Student: How can a binder cover a greasy stretch of helices that is also studded with arginines and acidic side chains? That is the problem at this site on aldehyde decarbonylase from Prochlorococcus marinus.

The target: MPTLEMPVAAVLDSTVGSSEALPDFTSDRYKDAYSRINAIVIEGEQEAHDNYIAIGTLLPDHVEELKRLAKMEMRHKKGFTACGKNLGVEADMDFAREFFAPLRDNFQTALGQGKTPTCLLIQALLIEAFAISAYHTYIPVSDPFARKITEGVVKDEYTHLNYGEAWLKANLESCREELLEANRENLPLIRRMLDQVAGDAAVLQMDKEDLIEDFLIAYQESLTEIGFNTREITRMAAAALVS

The starting minibinder, 66 residues long: RKRREDYFIDPDLLKIYKELVRTYKFYARNGMFDEARKLLEKLSDLDQKENSLFLFFKVIFEFFPR

The two are predicted to dock like this:
């Protein structure tokens, strides 16, 4: 089947691994977008570390397990810091701190109120699903150095989901209403974060619809694993829309 | 764990969800809570019948304020 317009350049492109074309990792446009995306990832890992340690104050019988999770986040932070250094990118940490501020504020409020289920929904479900979506979407368009690091990180992120799911599943009867409210308040913030990052993500060739879909799949699967049925999840999604 | 390739997005069902979610949002915002509740039960029935919770959630996410 001949196609006169089959692009030879696409065949000769230095694209490797995935079926998608790779960006120019050395361009100023790429580095500028990466400075914010890389910073978001670095800050996200630091805040995850701090949040798991903080949850240990609410769950003292889990402190050693939470310390192990927190240590994983610091390894991830070091890895993503190296990714930026490898590309000669200076991470825009001020942007990243503002990016997380609404969720961080809600986590800190819940922590101060002793609301363990809310803290876990924010960190171990919402933020982890967001990270998993970002990493899955990033891997096929990443440079080889970052790809190896990110593939390792995504495996660890499922461990963090499993931890949050296990605790919430075991305690669902006692925390159901708190989780409904936490979802209502915090799920819309994830949509805003996705909208804020979409332009820079597109420069990295991370598609916005892919990010949204992967996030929702991870999150709804976590809600199902915890013990919410389809009707409950439908109601949770609808309630967040009209809050 | 399921991935995006495990999900099918039916364009006819997507259109139905967009209209129903738009109507639900209208009822809820105008204080028509009985109408909103009844519509939500219909949405729940549709989610179960069509095994389409993912598609519903995707439409809801589209309607969140920016």
């Amino acid at each position: 089947m001949p196609t006169l317009e089959m692009p030879v350049a696409a065949v000769l492109d230095s694209t490797v691994g995935s079926s998608e074309a790779l960006p120019d990792f050395t361009s100023d446009r790429y580095k500028d977008a990466y400075s914010r995306i890389n910073a978001i990832v670095i800050e996200g890992e630091q805040e995850a570390h701090d949040n798991y340690i903080a949850i240990g104050t609410l769950l003292p019988d889990h402190v050693e397990e939470l310390k192990r999770l927190a240590k994983m986040e610091m390894r991830h932070k070091k890895g993503f810091t190296a990714c930026g250094k490898n590309l000669g990118v200076e991470a825009d940490m001020d942007f990243a701190r503002e990016f997380f501020a609404p969720l961080r504020d809600n986590f800190q409020t819940a922590l101060g109120q002793g609301k363990t289920p809310t803290c876990l929904l924010i960190q171990a479900l919402l933020i982890e699903a967001f990270a998993i979506s970002a990493y899955h979407t990033y891997i096929p368009v990443s440079d080889p150095f970052a790809r190896k690091i990110t593939e390792g990180v995504v495996k660890d992120e499922y461990t963090h989901l499993n931890y949050g799911e296990a605790w919430l599943k075991a305690n669902l009867e006692s925390c159901r209403e708190e989780l409904l409210e936490a979802n209502r308040e915090n799920l819309p913030l994830i949509r805003r974060m996705l909208d804020q990052v979409a332009g820079d993500a597109a420069v990295l060739q991370m598609d916005k619809e892919d990010l949204i879909e992967d996030f929702l799949i991870a999150y709804q699967e976590s809600l199902t694993e915890i013990g919410f049925n389809t009707r409950e999840i439908t109601r949770m999604a609808a309630a967040a829309l009209v809050s | 764990r399921k991935r995006r390739e495990d999900y099918f997005i039916d364009p006819d069902l997507l259109k139905i969800y967009k209209e129903l979610v738009r109507t639900y949002k209208f009822y809820a915002r105008n204080g028509m809570f009985d109408e909103a509740r009844k519509l939500l039960e219909k949405l729940s029935d549709l989610d179960q019948k069509e095994n389409s919770l993912f598609l519903f959630f995707k439409v809801i996410f589209e309607f969140f304020p920016r």

Tutor: It has to match both shape and charge. Every structure and outcome here comes from computer prediction, not laboratory measurement. Each step mutates the baseline, the best binder so far.

Student: The first step is S44M with R66Q. S44, in helix 2, rests against target R231, while terminal R66 grazes target R191 and D195. How does recognition change?

Tutor: It is predicted to improve, and this becomes the baseline. M44 lies along target R231, T234 and R235, with a backbone hydrogen bond to R231, while Q66 stays peripheral. Methionine plausibly suits the arginines' hydrocarbon stems, though neither mutation is tested alone.

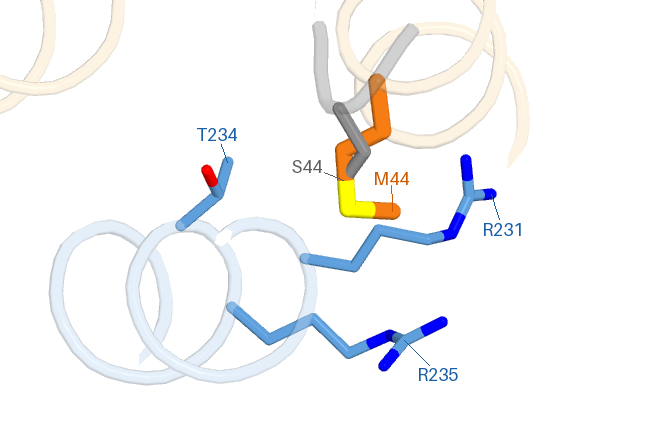
S44M beside target R231, T234 and R235, with the old side chain gray, the new one orange and target residues blue. Only one of the repeated predictions is pictured each time, with dashes for its possible hydrogen bonds; the discussion ignores those that don't recur across predictions.

Student: Next come R3F and D45Q. R3, in the opening loop, touches target H136, and D45 forms a salt bridge with target R231. Stronger or weaker?

Tutor: Much weaker, by prediction. Neither new residue can be placed reliably, so blaming the lost salt bridge is only a guess.

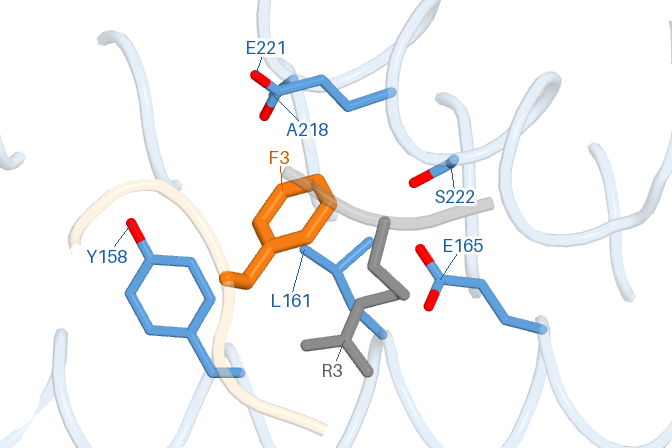
R3F near target Y158, E165 and E221, with the old binder overlaid on the new pose.

Student: Should R1K, R3L and F57W bind worse? R1 touches target Y158, L161, N162 and E165, and R3 target H136. F57, in helix 3, nestles among target L187, L216, Y219, Q220, I233 and A237.

Tutor: Yes, far worse in the model. K1 keeps only target Y158, and L3 skims target I217. W57 retains most neighbours, reaches target L223 and hydrogen-bonds to the backbone of target I233. Its bulk may fit poorly, but the loop mutations confound that reading.

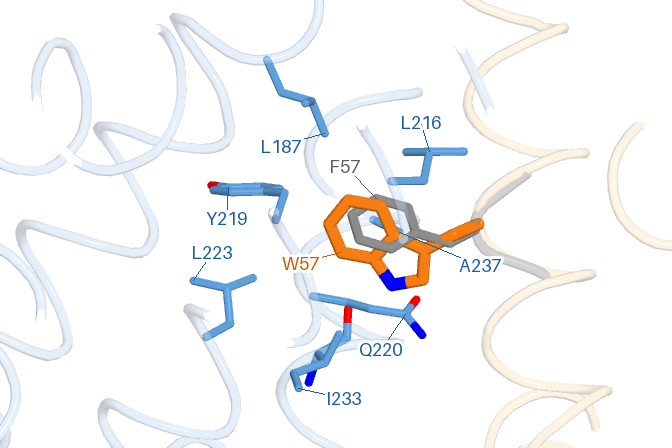
F57W among target L187, L216, Y219, L223 and I233.

Student: What do K2R, E50R and F57S do to recognition? K2 touches target E221, E50 sits near that same acid with its backbone bonded to target Q220, and F57 fills the greasy pocket.

Tutor: Predicted recognition suffers badly. R2 makes only glancing contact, R50 pairs with target E221, and S57 just hydrogen-bonds to target Q220. Emptying the pocket probably costs more than a new salt bridge repays.

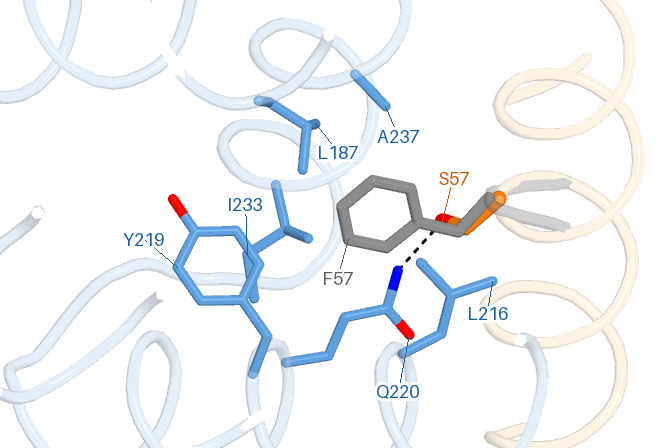
F57S among target L216, Y219, Q220 and I233.

Student: Is M44D with F64L stronger or weaker? M44 spans target R231, T234 and R235. F64, in the tail, covers target L187, P188, R191, A240 and L241.

Tutor: Weaker, as modelled. D44 trades its packing for a salt bridge to target R235, while L64 loses target P188 and a backbone hydrogen bond to target R191. This step alone cannot separate their effects.

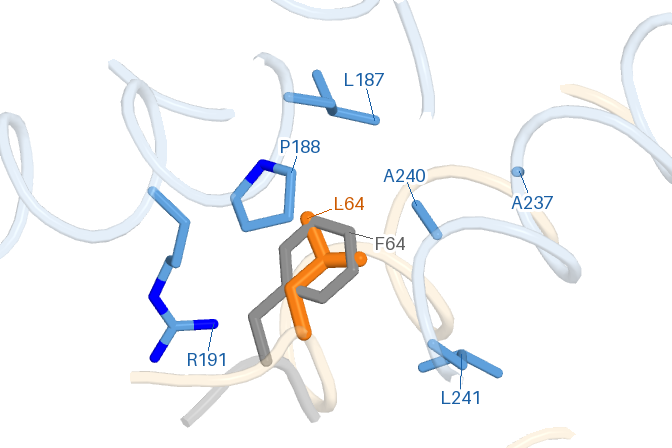
F64L beside target L187, P188, R191 and L241.

Student: Should R1P with R4K bind worse? R1's contacts include a salt bridge to target E165. R4 pairs with target D210 and D214 and touches target E213 and I217.

Tutor: No, predicted binding is about the same, so the baseline stays. P1 moves to target L12, and K4 keeps both salt bridges. This suggests that R1's contacts are dispensable and that either positive side chain serves at position 4.

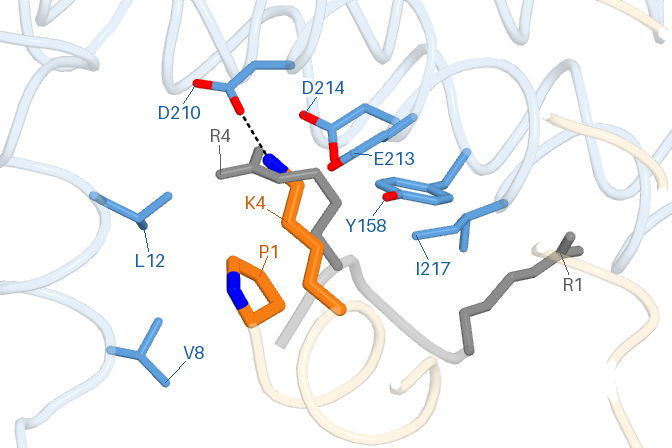
R4K and R1P with target L12, Y158, D210 and D214.

Student: How do K58N and E62Y, in helix 3, affect recognition? K58 bridges to target E209 and E213. E62 lies near target E209, its backbone bonded to target R191.

Tutor: It falls sharply in the prediction, and the pose shifts. N58 meets target L12, while Y62 leans on target E209 and I212. Removing the lysine may unmoor the binder from this acidic patch, although the tyrosine could contribute.

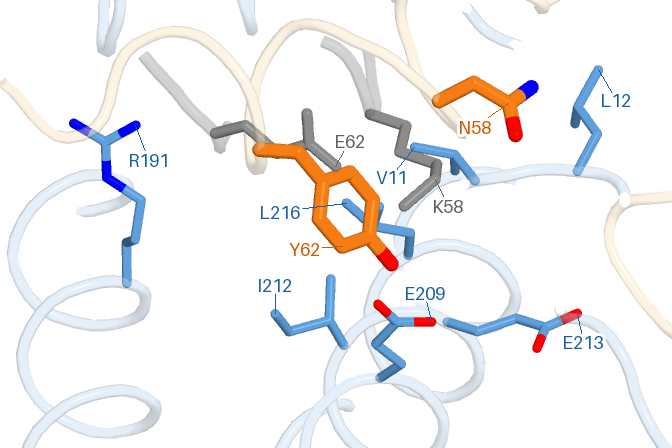
K58N and E62Y with target L12, E209, I212 and E213.

Student: Now R1M, L43I and F64L. R1 reaches the area around target E165, L43 grazes target T234, and F64 covers the patch around target L187 and L241. Stronger or weaker?

Tutor: Slightly stronger, by prediction, and all three join the baseline. M1 and I43 hardly engage the target, and L64 keeps most of its patch. These contacts don't explain the gain, but F64L looks tolerable, which points to M44D in the earlier loss.

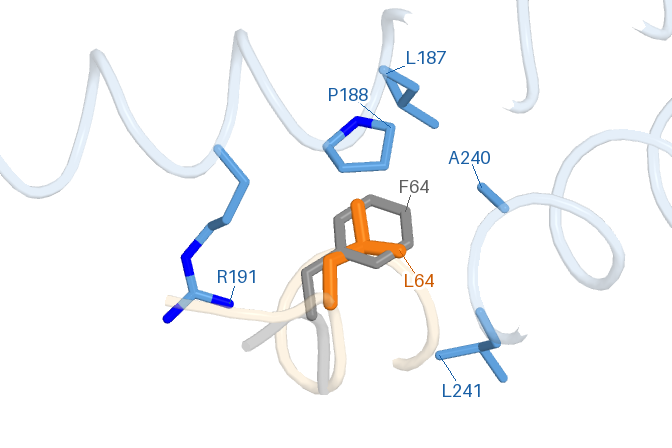
F64L against target L187, R191, A240 and L241.

Student: Should M44K alone bind worse? M44 still lies across target R231, T234 and R235.

Tutor: Yes, it is expected to bind far worse. K44 loses that packing and brings positive charge close to target R231, whose salt bridge with binder E41 also disappears. Repulsion and lost packing are the likely causes.

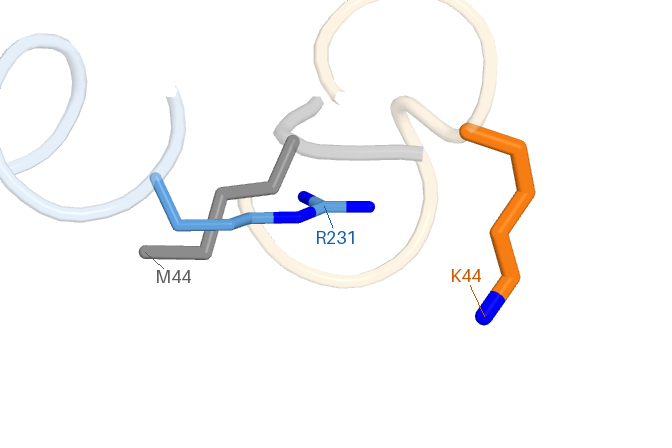
M44K beside target R231, with the old binder overlaid on the new pose.

Student: What happens to recognition with E41Y and F54N? E41 pairs with target R231, and F54, in helix 3, covers target E213, L216 and I217.

Tutor: It suffers greatly in the model. Y41 finds no stable partner, and N54 touches target Q220 instead. A charge pair and a hydrophobic contact vanish together, so either could be responsible.

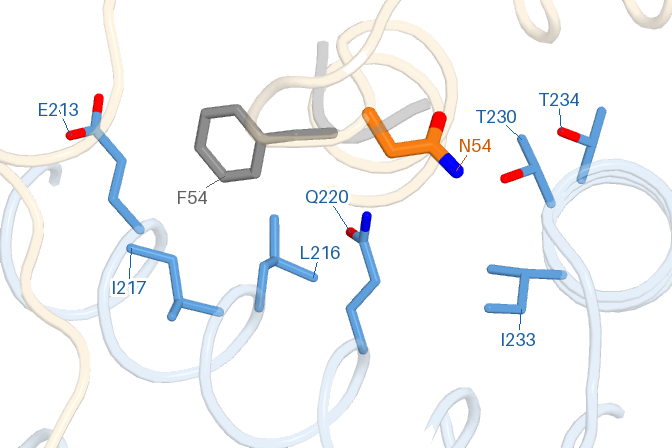
F54N with target E213, L216, I217 and Q220.

Student: Is A28R with Q66R stronger or weaker? A28, in helix 1, touches target V242, and Q66 touches target R192.

Tutor: Weaker, as computed. R28 still reaches target V242. R66 gains a salt bridge to target D195 but approaches target R191. Added positive charge may be unwelcome there, though the arginine at 28 could also matter.

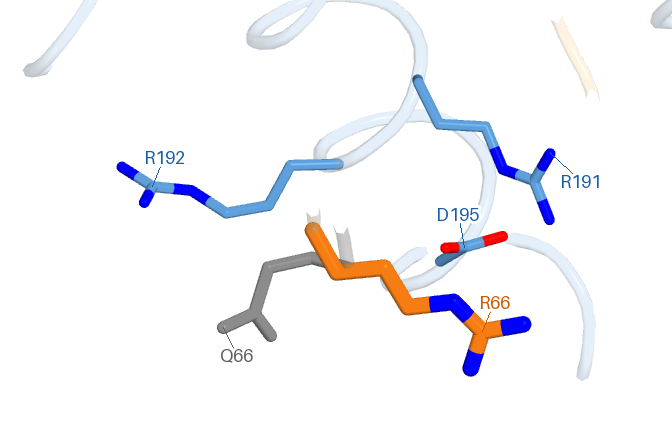
Q66R near target R191, R192 and D195.

Student: Should F57L bind worse? F57 still occupies the pocket lined by target L187, L216, Y219, Q220, I233 and A237.

Tutor: No, it is predicted to bind slightly better and becomes the baseline. L57 keeps just target L216, Q220 and I233, while binder V21, F54 and P65 gain contacts. Given the tryptophan and serine variants, a medium hydrophobic residue may fill enough space while letting the helices settle.

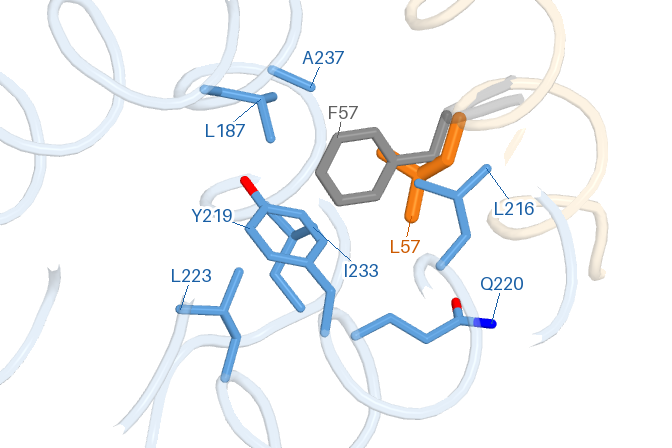
F57L among target L216, Y219, Q220 and I233.

Student: How does recognition respond to R37E, Q48E and I60A? In helix 2, R37 has no lasting partner and Q48 hydrogen-bonds to target R231. In helix 3, I60 touches target A237 and L241.

Tutor: It improves slightly in the prediction, and all three carry forward. E37 forms a salt bridge with target R235, E48 forms one with target R231, and A60 retains target L241. Better charge matching is plausible, but no mutation earns individual credit.

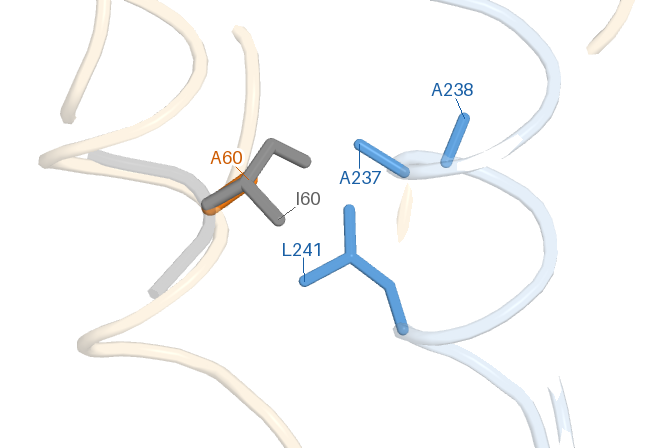
I60A beside target A237, A238 and L241.

Student: L53, in helix 3, rests on target T230 and I233. Is L53H stronger or weaker?

Tutor: Probably weaker, though the prediction is uncertain. H53 keeps both contacts and adds a hydrogen bond to target T234, so its contacts don't explain a loss. Perhaps a rigid ring fits less comfortably than leucine.

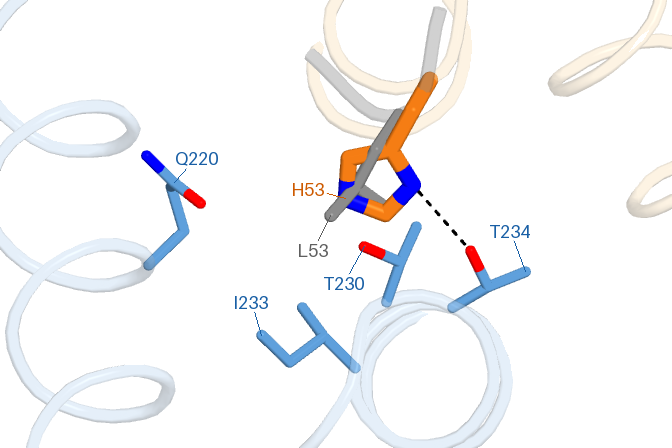
L53H near target T230, I233 and T234.

Student: Should L53F with P65V bind worse? L53 has those same neighbours, and P65, in the tail, touches target P188 and L241.

Tutor: Yes, modelled binding is worse. F53 adds target T234, while V65 shifts to target R191 and R192. That again hints against a ring at 53, although losing proline may also loosen the tail.

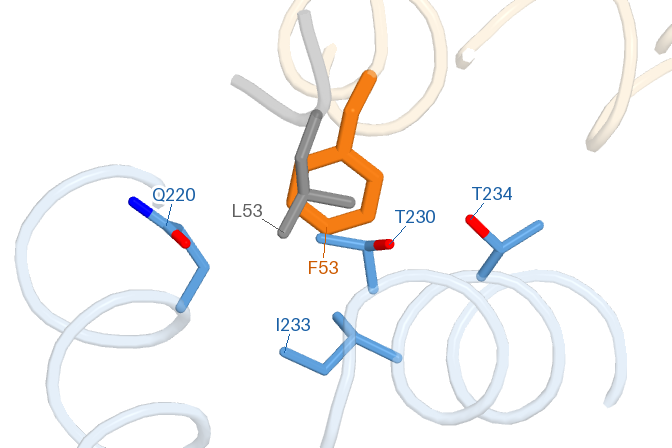
L53F near target T230, I233 and T234.

Student: What about recognition with R3S and D47V? R3 now only skims target I217, and D47, in helix 2, hydrogen-bonds to target T234.

Tutor: Predicted recognition improves slightly, making this the baseline. S3 still skims target I217, and V47 gives up the hydrogen bond, merely brushing target T230 and T234. The contacts offer no clear explanation.

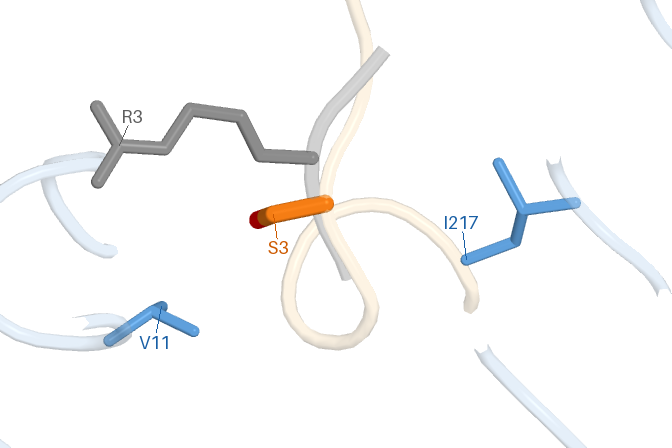
R3S with target V11 and I217.

Student: Consider A28V, E48W and F61W. A28 touches target V242, and E48 touches target T230 and pairs with target R231. F61, in helix 3, sits among target I190, R191, I212, F215 and L216. Stronger or weaker?

Tutor: Neither; predicted binding is equivalent, and the baseline stands. V28 keeps its contact, W48 loses the salt bridge, and W61 adds target L194 and a backbone hydrogen bond to target R191. The effects may be small or may cancel.

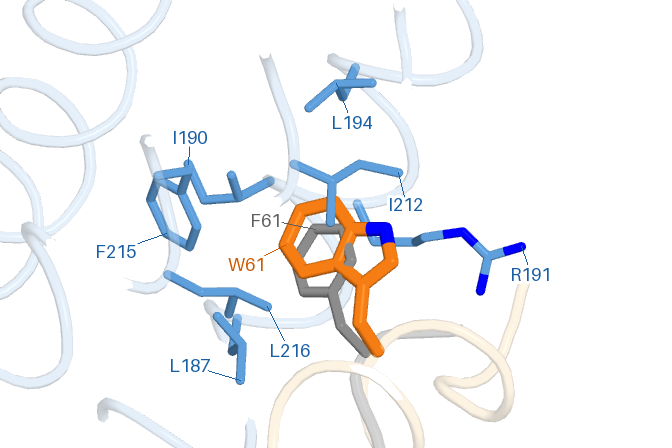
F61W among target I190, R191, L194, I212 and F215.

Student: Which design comes out best overall?

Tutor: The one carrying R1M, R3S, R37E, L43I, S44M, D47V, Q48E, F57L, I60A, F64L and R66Q. It is predicted to bind far better than the start, with a confidently modelled interface.

Its sequence: MKSREDYFIDPDLLKIYKELVRTYKFYARNGMFDEAEKLLEKIMDLVEKENSLFLFLKVAFEFLPQ

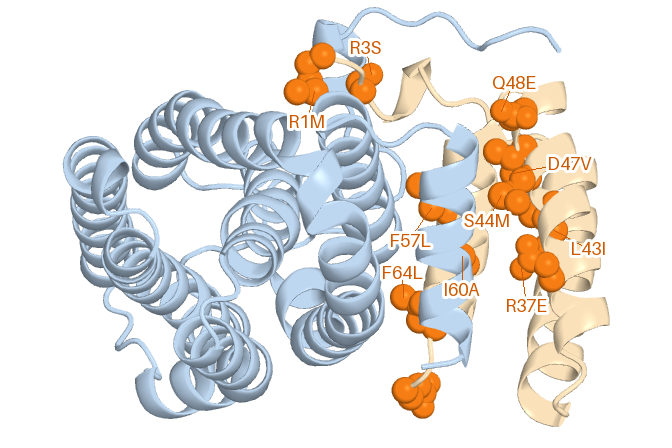
The final complex, with the target pale blue, the binder pale orange and side chains that differ from the start as orange spheres.

Student: So what does this target want from a binder?

Tutor: The predictions favor a hydrophobic centre flanked by matched charges. Binder F54, L57 and an aromatic residue at 61 cover the surface around target L216. Leucine at 53 meets target I233, while helix 1, L64 and P65 gather around target L241.

On one flank, they favor methionine at binder position 44 against target R231 and R235, surrounded by acids at 37, 41, 45 and, less critically, 48. On the other, they favor positive residues at binder positions 4 and 58, facing target E209, D210, E213 and D214.

They argue against charge at 44, especially lysine. More tentatively, since most mutations come in groups, they disfavor rings at 53, very large or small polar residues at 57, a polar residue at 54, and losing the salt bridges at 41, 45 or 58. Fit appears to matter more than simply adding contacts.